The binder lays a sheet of β-strands over a patch of methylated-DNA–protein-cysteine methyltransferase from unclassified Acidobacteriota. The patch comprises a helix near the end of the target chain, the loop that follows it, and loops from earlier in the sequence. All structures and binding outcomes here come from computation, and none is measured.

Target sequence: MVYMTTFKSPIGALSIAAHGSRVCLLEFEGRVNARRMLEHWYPGDPIAEAPDPGGAVAALHAYFTGRLGALDGVEVEMHGTPFQRRVWEALRSVRAGTTTSYAAIARTIGSPSAVRAVGAANGANPVAVIVPCHRVIGSNGSLTGYGGGLDRKRWLLAHEGHWLCFEDQNMS

Starting binder: ERYLRYTLTAQVSPDETRSIAAPARRQPDGTLRFQAFFIDTRNGKLRSRRKQFTVPGDEEGLAQAREIAEREAREFLQ

Here is the predicted structure of the unmutated complex.
């Protein structure tokens, strides 16, 4: 059974899905066809509305109201290649209020030369915010990219207390 | 130097309270400088605004910060 809902956030509506008790999709509305993706990942499984798939709604509410660690305990089930999953698992160790680089993630997963591939995997993250791809930035401090747009990336980093996105002047 | 995190919210309509991303830095004179950041996704387009403001670094200053952030959020969302 796949459970779905929409969560209104300060940075836009989020489509949330869980397979059983594990969150498998979290995306800003309009970015993906969530039902089509779920039908592809879980063929033959019914999709139903539920108030809090995988506990994500309560966790997101706590996160957006200032309990930055509230997402750490949410269980996820992520569809991707083995390389993508290694990247996404490494992301979950990057705590709120900190950032890392694509090169550091590449080293952590044992593939130090795979920096571009890490960037691509980071952008393919199916569970935004909970899997914190927004915390990965360029080695020079540039935000580079984000599937939800750089303004949302800046907002999340600012919410977590990381002022880097406001000090990207030439003098920094 | 360390950025300070304050939980600011704004009641932007009778039925909606919204969290505001507003990291702050303490200035040498003891004031707090905030960088408030707002996003609006209504009408299918993403808009954003950043507003910098400085308040006294005490309880009255924090009350001012909440009031400023709420006013700015309401203005932005109109």
């Amino acid at each position: 059974m796949v459970y779905m809902t929409t969560f209104k956030s300060p940075i836009g509506a989020l489509s949330i899905a869980a397979h059983g008790s594990r969150v498998c999709l979290l995306e800003f509305e309009g970015r993906v066809n969530a039902r089509r993706m779920l039908e592809h990942w879980y063929p033959g499984d019914p999709i139903a509305e539920a108030p809090d798939p995988g506990g994500a709604v309560a966790a997101l509410h706590a996160y957006f109201t200032g309990r930055l660690g509230a997402l750490d305990g949410v269980e996820v089930e992520m569809h991707g290649t083995p390389f993508q999953r290694r990247v996404w698992e490494a992301l979950r160790s990057v705590r709120a209020g900190t950032t890392t680089s694509y090169a550091a993630i590449a080293r952590t997963i044992g593939s130090p030369s795979a920096v571009r591939a890490v960037g691509a995997a980071n952008g393919a993250n199916p569970v935004a915010v909970i899997v914190p791809c927004h915390r990965v930035i360029g080695s020079n401090g540039s935000l580079t990219g984000y599937g939800g747009g750089l303004d949302r990336k800046r907002w999340l980093l600012a919410h977590e207390g990381h002022w880097l996105c406001f000090e990207d002047q030439n003098m920094s | 130097e360390r950025y300070l995190r304050y939980t600011l919210t704004a009641q932007v309509s009778p039925d909606e309270t919204r969290s505001i991303a507003a990291p702050a830095r303490r200035q040498p004179d003891g004031t707090l400088r905030f960088q408030a950041f707002f996003i609006d996704t209504r009408n299918g387009k993403l808009r954003s605004r950043r507003k910098q403001f400085t308040v006294p670094g005490d309880e009255e200053g924090l009350a001012q910060a909440r009031e400023i952030a709420e006013r700015e959020a309401r203005e932005f969302l109109q």

Edits always refer to the binder, and target residues are labelled as such.

## Variant 1

Q: What do I20F, F37V and R50Q do to the starting design?

A: They are expected to reduce affinity greatly. F37, on strand 3, originally lies against target D151, R154, W155 and F166, while R50 also touches target F166 and I20 only grazes target W155. No reliable pose emerges, so losing the broad aromatic contact is only a plausible cause.

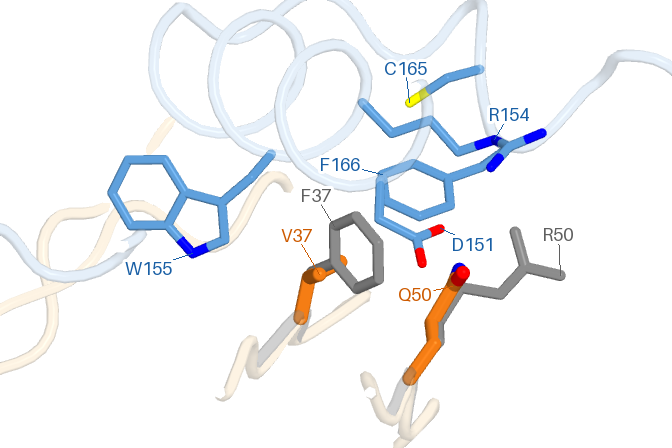
F37V and R50Q, overlaid on the earlier pose near target W155 and F166, with old side chains gray, new ones orange and target residues blue. Each close-up shows one of several predicted models, with close polar atoms joined by dashes; the text follows the consensus of the predictions, so the two can differ.

## Variant 2

Q: How do Q27M, Q35E and F37V fare?

A: A large drop in affinity is predicted. Of the four target residues that F37 covers, valine keeps only W155, suggesting it is too small. E35 loses glutamine's contact with target W163, and position 27 makes no lasting contact either way.

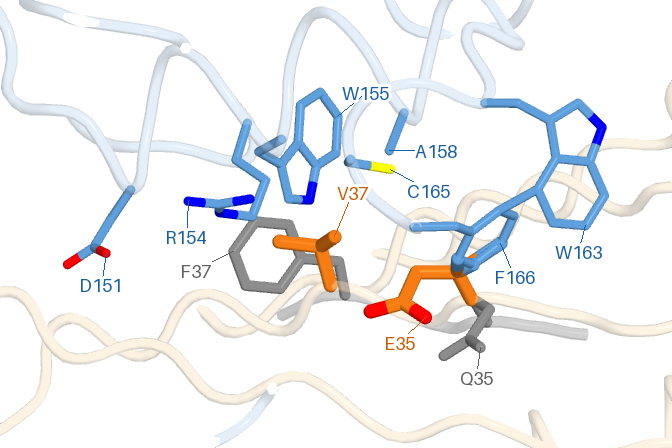
F37V and Q35E beside target W155, W163 and F166.

## Variant 3

Q: What follows from S19W, I39N and R50M?

A: Expected affinity falls sharply, and the binder cannot be placed with confidence. Originally, S19 hydrogen-bonds to the backbone of target F64, and I39 nestles among target I11, D151, R152 and W155. Polar asparagine may suit those carbon-rich surfaces poorly, though the other edits could also be responsible.

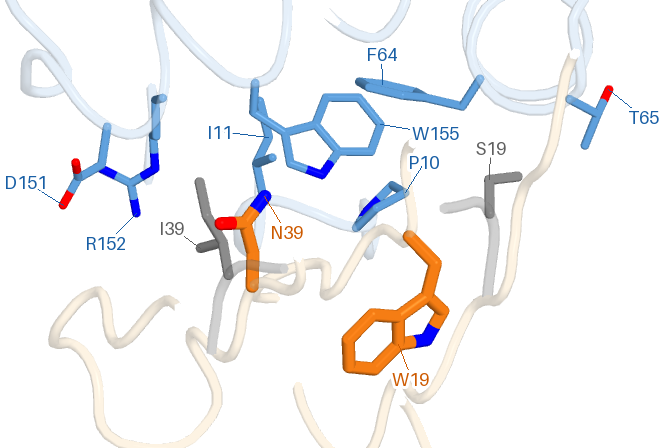
I39N and S19W, overlaid on the earlier pose near target I11, F64 and W155.

## Variant 4

Q: What about I39V, L46Y and R50T?

A: These are expected to reduce affinity greatly. Valine shortens the side chain facing target I11 and W155, while tyrosine adds bulk where L46, on strand 4, meets target D151 and R152. Without a dependable pose, contacts cannot settle the cause.

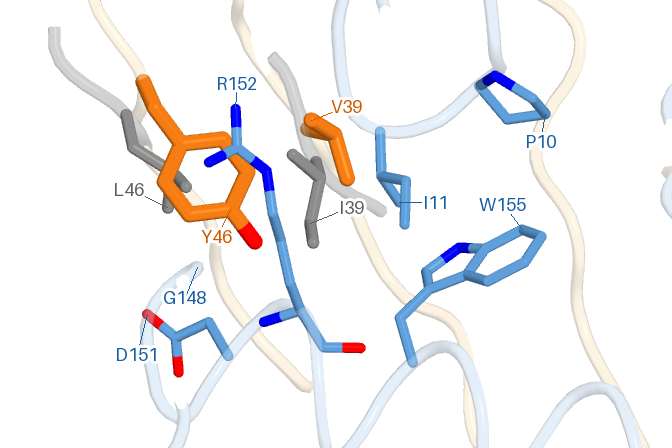
I39V and L46Y near target I11, D151, R152 and W155.

## Variant 5

Q: What happens with T17I, P23A and I39L?

A: They are expected to enhance affinity greatly, and all three carry forward into the best design so far. On strand 2, I17 reaches target K8, which threonine does not, and A23 adds target G161 to proline's contact with target A158. L39 keeps isoleucine's partners.

The pose shifts, letting binder T7 touch target W155 and hydrogen-bond to target H159, although binder Y3 leaves target W163. A closer fit along the helix may explain the gain, but no single edit can be credited.

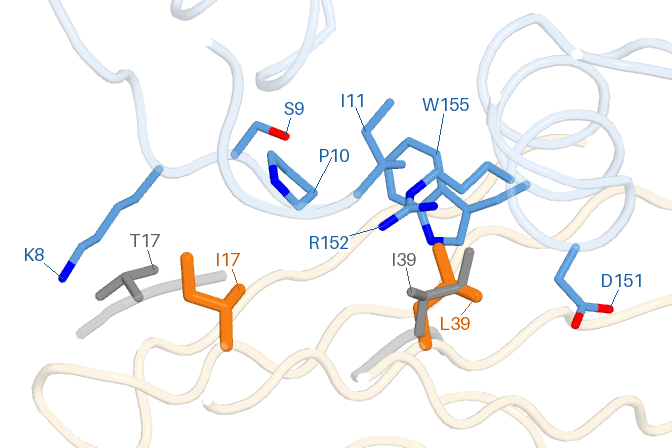
I39L and T17I with target K8, I11 and W155.

## Variant 6

Q: How do A23V, Q35F and S48A compare with the best design so far?

A: Lower affinity is expected. V23 gains target W163, but F35 loses it. Alanine at 48 lacks the hydroxyl through which serine hydrogen-bonds to target D151, a loss that may outweigh a new salt bridge from binder R25 to target E167.

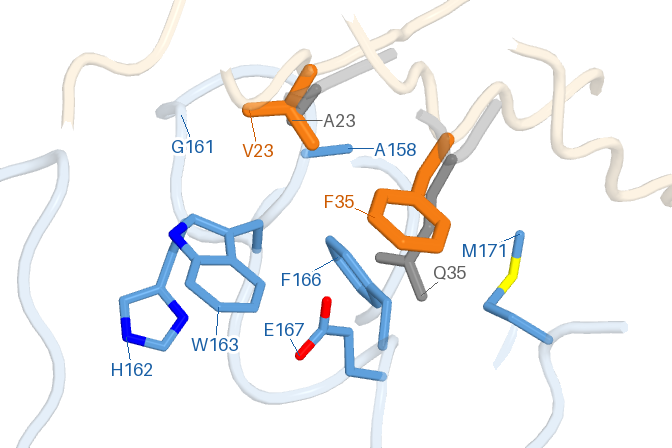
A23V and Q35F near target G161, W163 and F166.

## Variant 7

Q: Where do A21V, Q35E and R47S lead?

A: This combination is expected to reduce affinity. V21 keeps alanine's contacts with target W155, A158 and H159 and adds W163, but the pose moves, perhaps to accommodate the branching. Binder R25 and R33 leave target W163, and E35 leaves target F166. Position 47 makes little contact in either form.

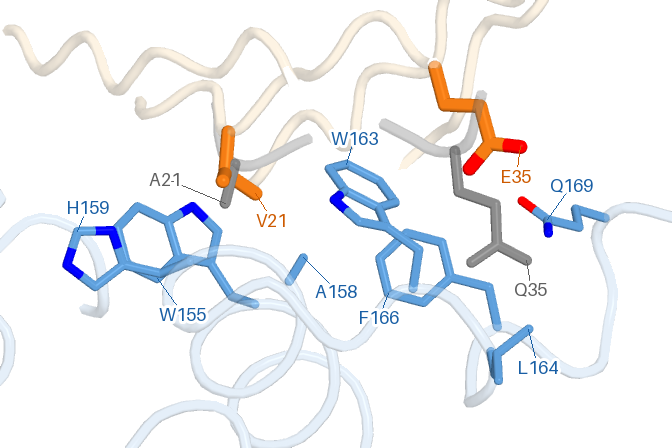
A21V and Q35E near target W155, H159 and W163.

## Variant 8

Q: What is the effect of R33K, L39A and R50Q?

A: Predicted affinity drops steeply. The pose shifts, and A39 retains only target W155 of leucine's four partners, probably leaving a gap. K33 loses arginine's contact with target W163 and its salt bridge to target D168. Q50 removes a positive charge beside target R154, but any relief is insufficient.

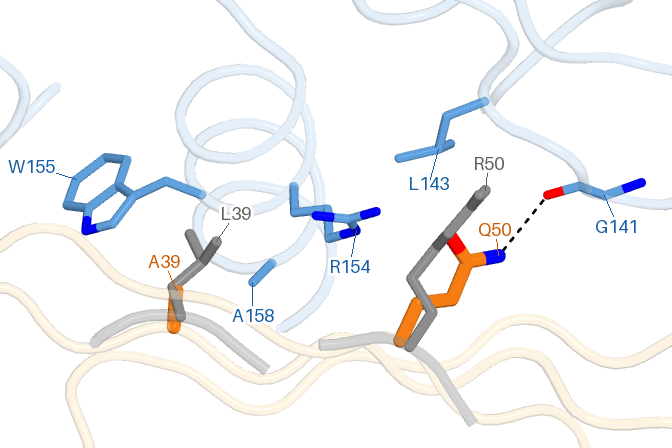
L39A and R50Q near target R154 and W155, with the old binder overlaid on the new pose.

## Variant 9

Q: What comes of I17V, A23V and R33K?

A: The variant is expected to reduce affinity. The shorter V17 only brushes target K8, and K33 keeps target W163 but loses the salt bridge. V23 moves off target A158 toward H162 and W163. Several small losses may add up.

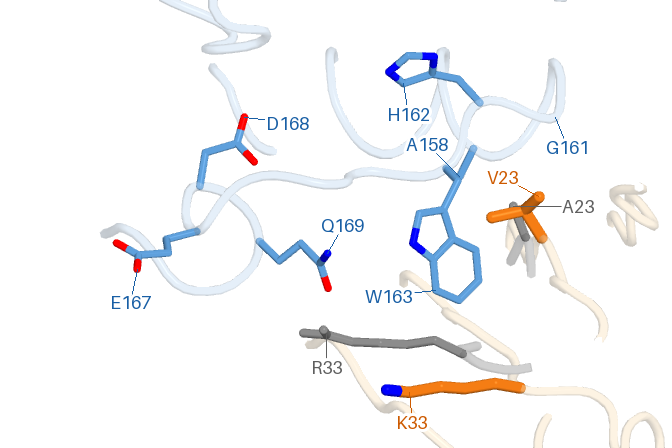
A23V and R33K near target A158, W163 and D168.

## Variant 10

Q: How does the binder respond to A22G, A23E and L39V?

A: Much weaker binding is predicted, with no trustworthy pose. Glutamate brings length and charge to where A23 sits against target A158 and G161. Glycine may loosen strand 2, and valine may underfill the site beside target W155.

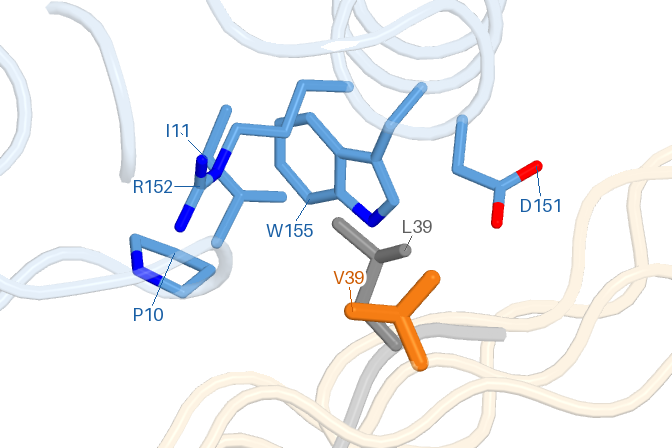
L39V beside target I11, D151 and W155.

## Variant 11

Q: What do I20F, F34Y and T41I change?

A: Together they are expected to enhance affinity, and all three join the best design so far. At 41, on strand 3, threonine's contact with target G12 gives way to isoleucine against target I11, a plausible hydrophobic match. F20 still just grazes target W155, and Y34 has no stable contact.

Elsewhere, binder R25 gains a hydrogen bond to the backbone of target G161 and binder Q27 reaches target W163, while L39 loses target R152. The edits' separate contributions are unknown.

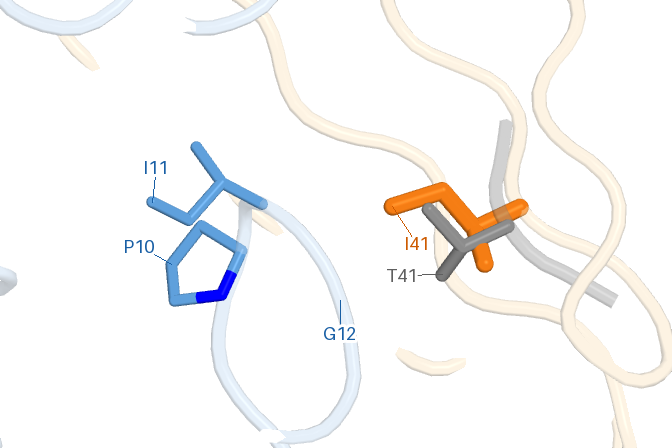
T41I beside target P10, I11 and G12.

## Variant 12

Q: What results from A23E, I41V and S48A?

A: A large loss of affinity is expected. The binder adopts a different pose, with E23 near the like-charged target D151. V41 meets target I137 instead of I11, and A48 cannot hydrogen-bond to target D151. Glutamate may simply not fit alanine's place.

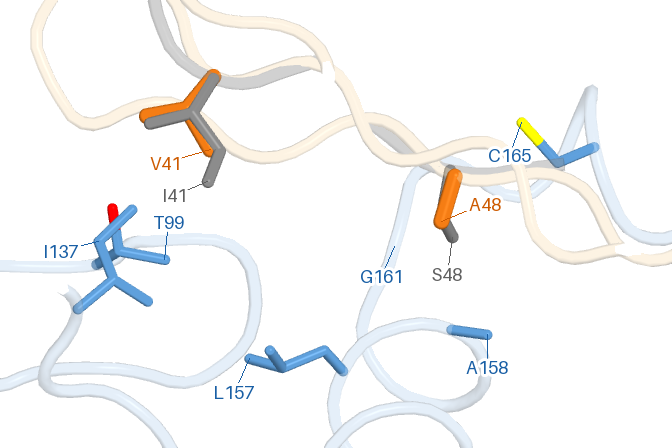
S48A and I41V near target I137, A158 and G161, with the old binder overlaid on the new pose.

## Variant 13

Q: How do Q35L, L39F and R50S turn out?

A: They are expected to reduce affinity substantially. L35 cannot make glutamine's hydrogen bonds to target W163 and the backbone of target L164. Despite its size, F39 keeps target W155 but loses I11 and D151, suggesting that shape matters here. S50 leaves target R154.

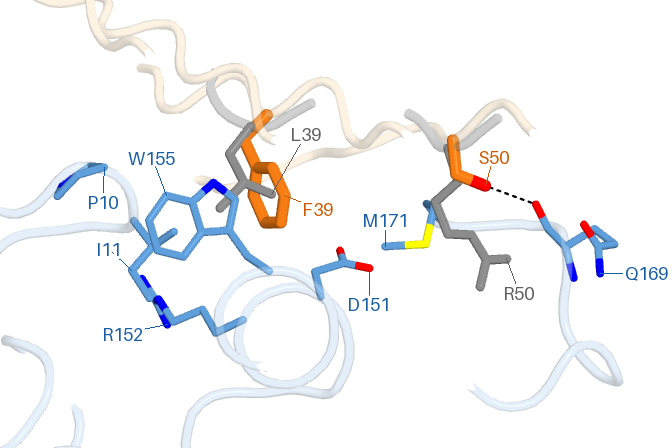
L39F and R50S near target I11, W155 and Q169.

## Variant 14

Q: And P14R, L39A and L46F?

A: Modelled affinity falls far below that of the best design so far. F46 adds target I11 and D151 to leucine's contact with R152, but A39 only skims target P10 and W155. The added ring apparently cannot compensate. In its loop, R14 finds no lasting partner.

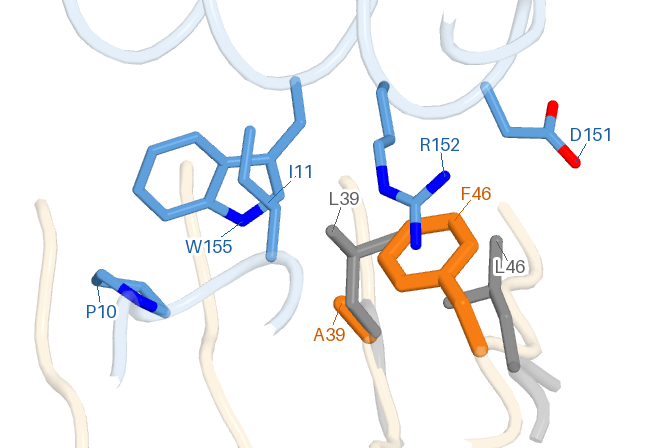
L39A and L46F near target I11, R152 and W155.

## Variant 15

Q: What is predicted for A22G, I41V and L46F?

A: Affinity is expected to fall sharply. V41 trades target I11 for G12, and F46 gains target D151 as binder L39 loses it. G22, like alanine, hardly meets target A158. These modest changes do not readily explain so large a drop.

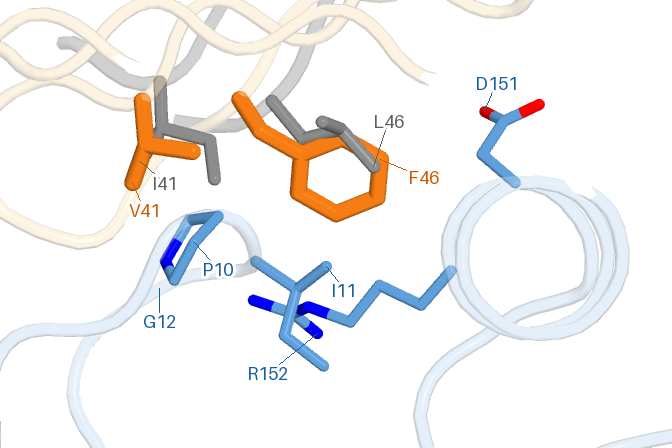
I41V and L46F near target I11, G12 and D151.

## Variant 16

Q: What do I17G, F37R and I41A bring?

A: The expected result is reduced affinity. R37 keeps target R154 and W155 but loses A158 and F166, and its charge probably repels target R154. A41 retains only a light touch on target I11, and position 17 stays marginal. The pose shifts, taking binder R5 off target L68 and H159.

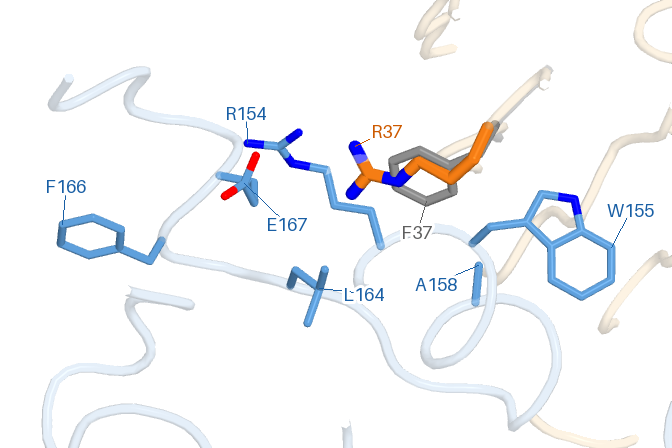
F37R beside target R154, W155 and F166.

## Variant 17

Q: How do R5K, R33L and L46I perform?

A: This set is expected to reduce affinity greatly. On strand 1, K5 loses arginine's contact with target L68 and its hydrogen bond to the backbone of target H159, so charge alone may not suffice. L33 and binder Q27 both lose target W163, while I46 adds target D151.

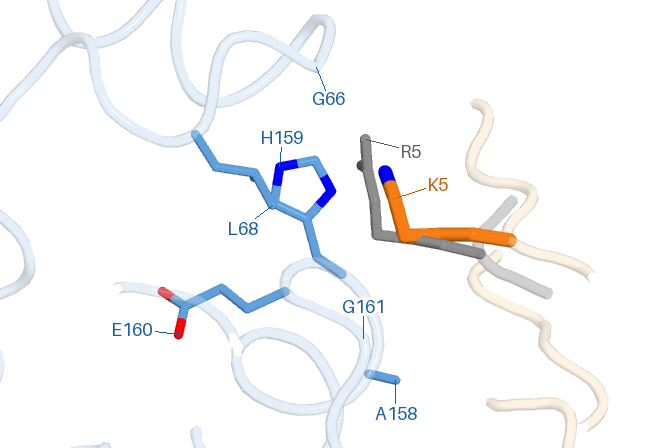
R5K near target L68, H159 and E160.

## What this target wants

The best design overall is variant 11, carrying T17I, I20F, P23A, F34Y, I39L and T41I. Its modelled interface is confident, and its predicted affinity is far above that of the start.

Final binder: ERYLRYTLTAQVSPDEIRSFAAAARRQPDGTLRYQAFFLDIRNGKLRSRRKQFTVPGDEEGLAQAREIAEREAREFLQ

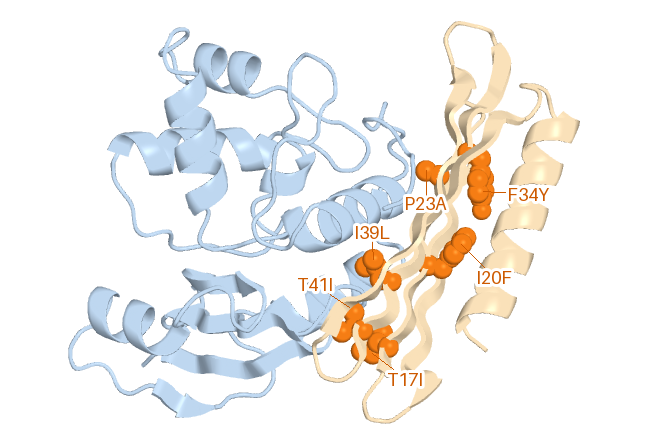
The final complex, with the target pale blue, the binder pale orange and side chains that differ from the start as orange spheres.

Because edits always come in groups, preferences at single positions are inferences. The predictions favor a hydrophobic core around target W155 and I11, with aromatic F37 and aliphatic L39 and I41 on the binder, flanked by L46 against target R152. Small binder residues A21 and A23 suit the surface near target A158.

Around that core, they favor hydrogen-bonding side chains: binder R5 and T7 for target H159, S19 for the backbone of target P10, R25 for that of target G161, and S48 for target D151. Binder Q35, supported by Q27 and R33, engages target W163.

The predictions disfavor valine or arginine at binder position 37; small, polar or aromatic residues at 39; valine or glutamate at 23; and giving up the hydrogen bonds at 5, 35 and 48. Binder R50 sits near the like-charged target R154, yet no variant replacing it improves predicted affinity.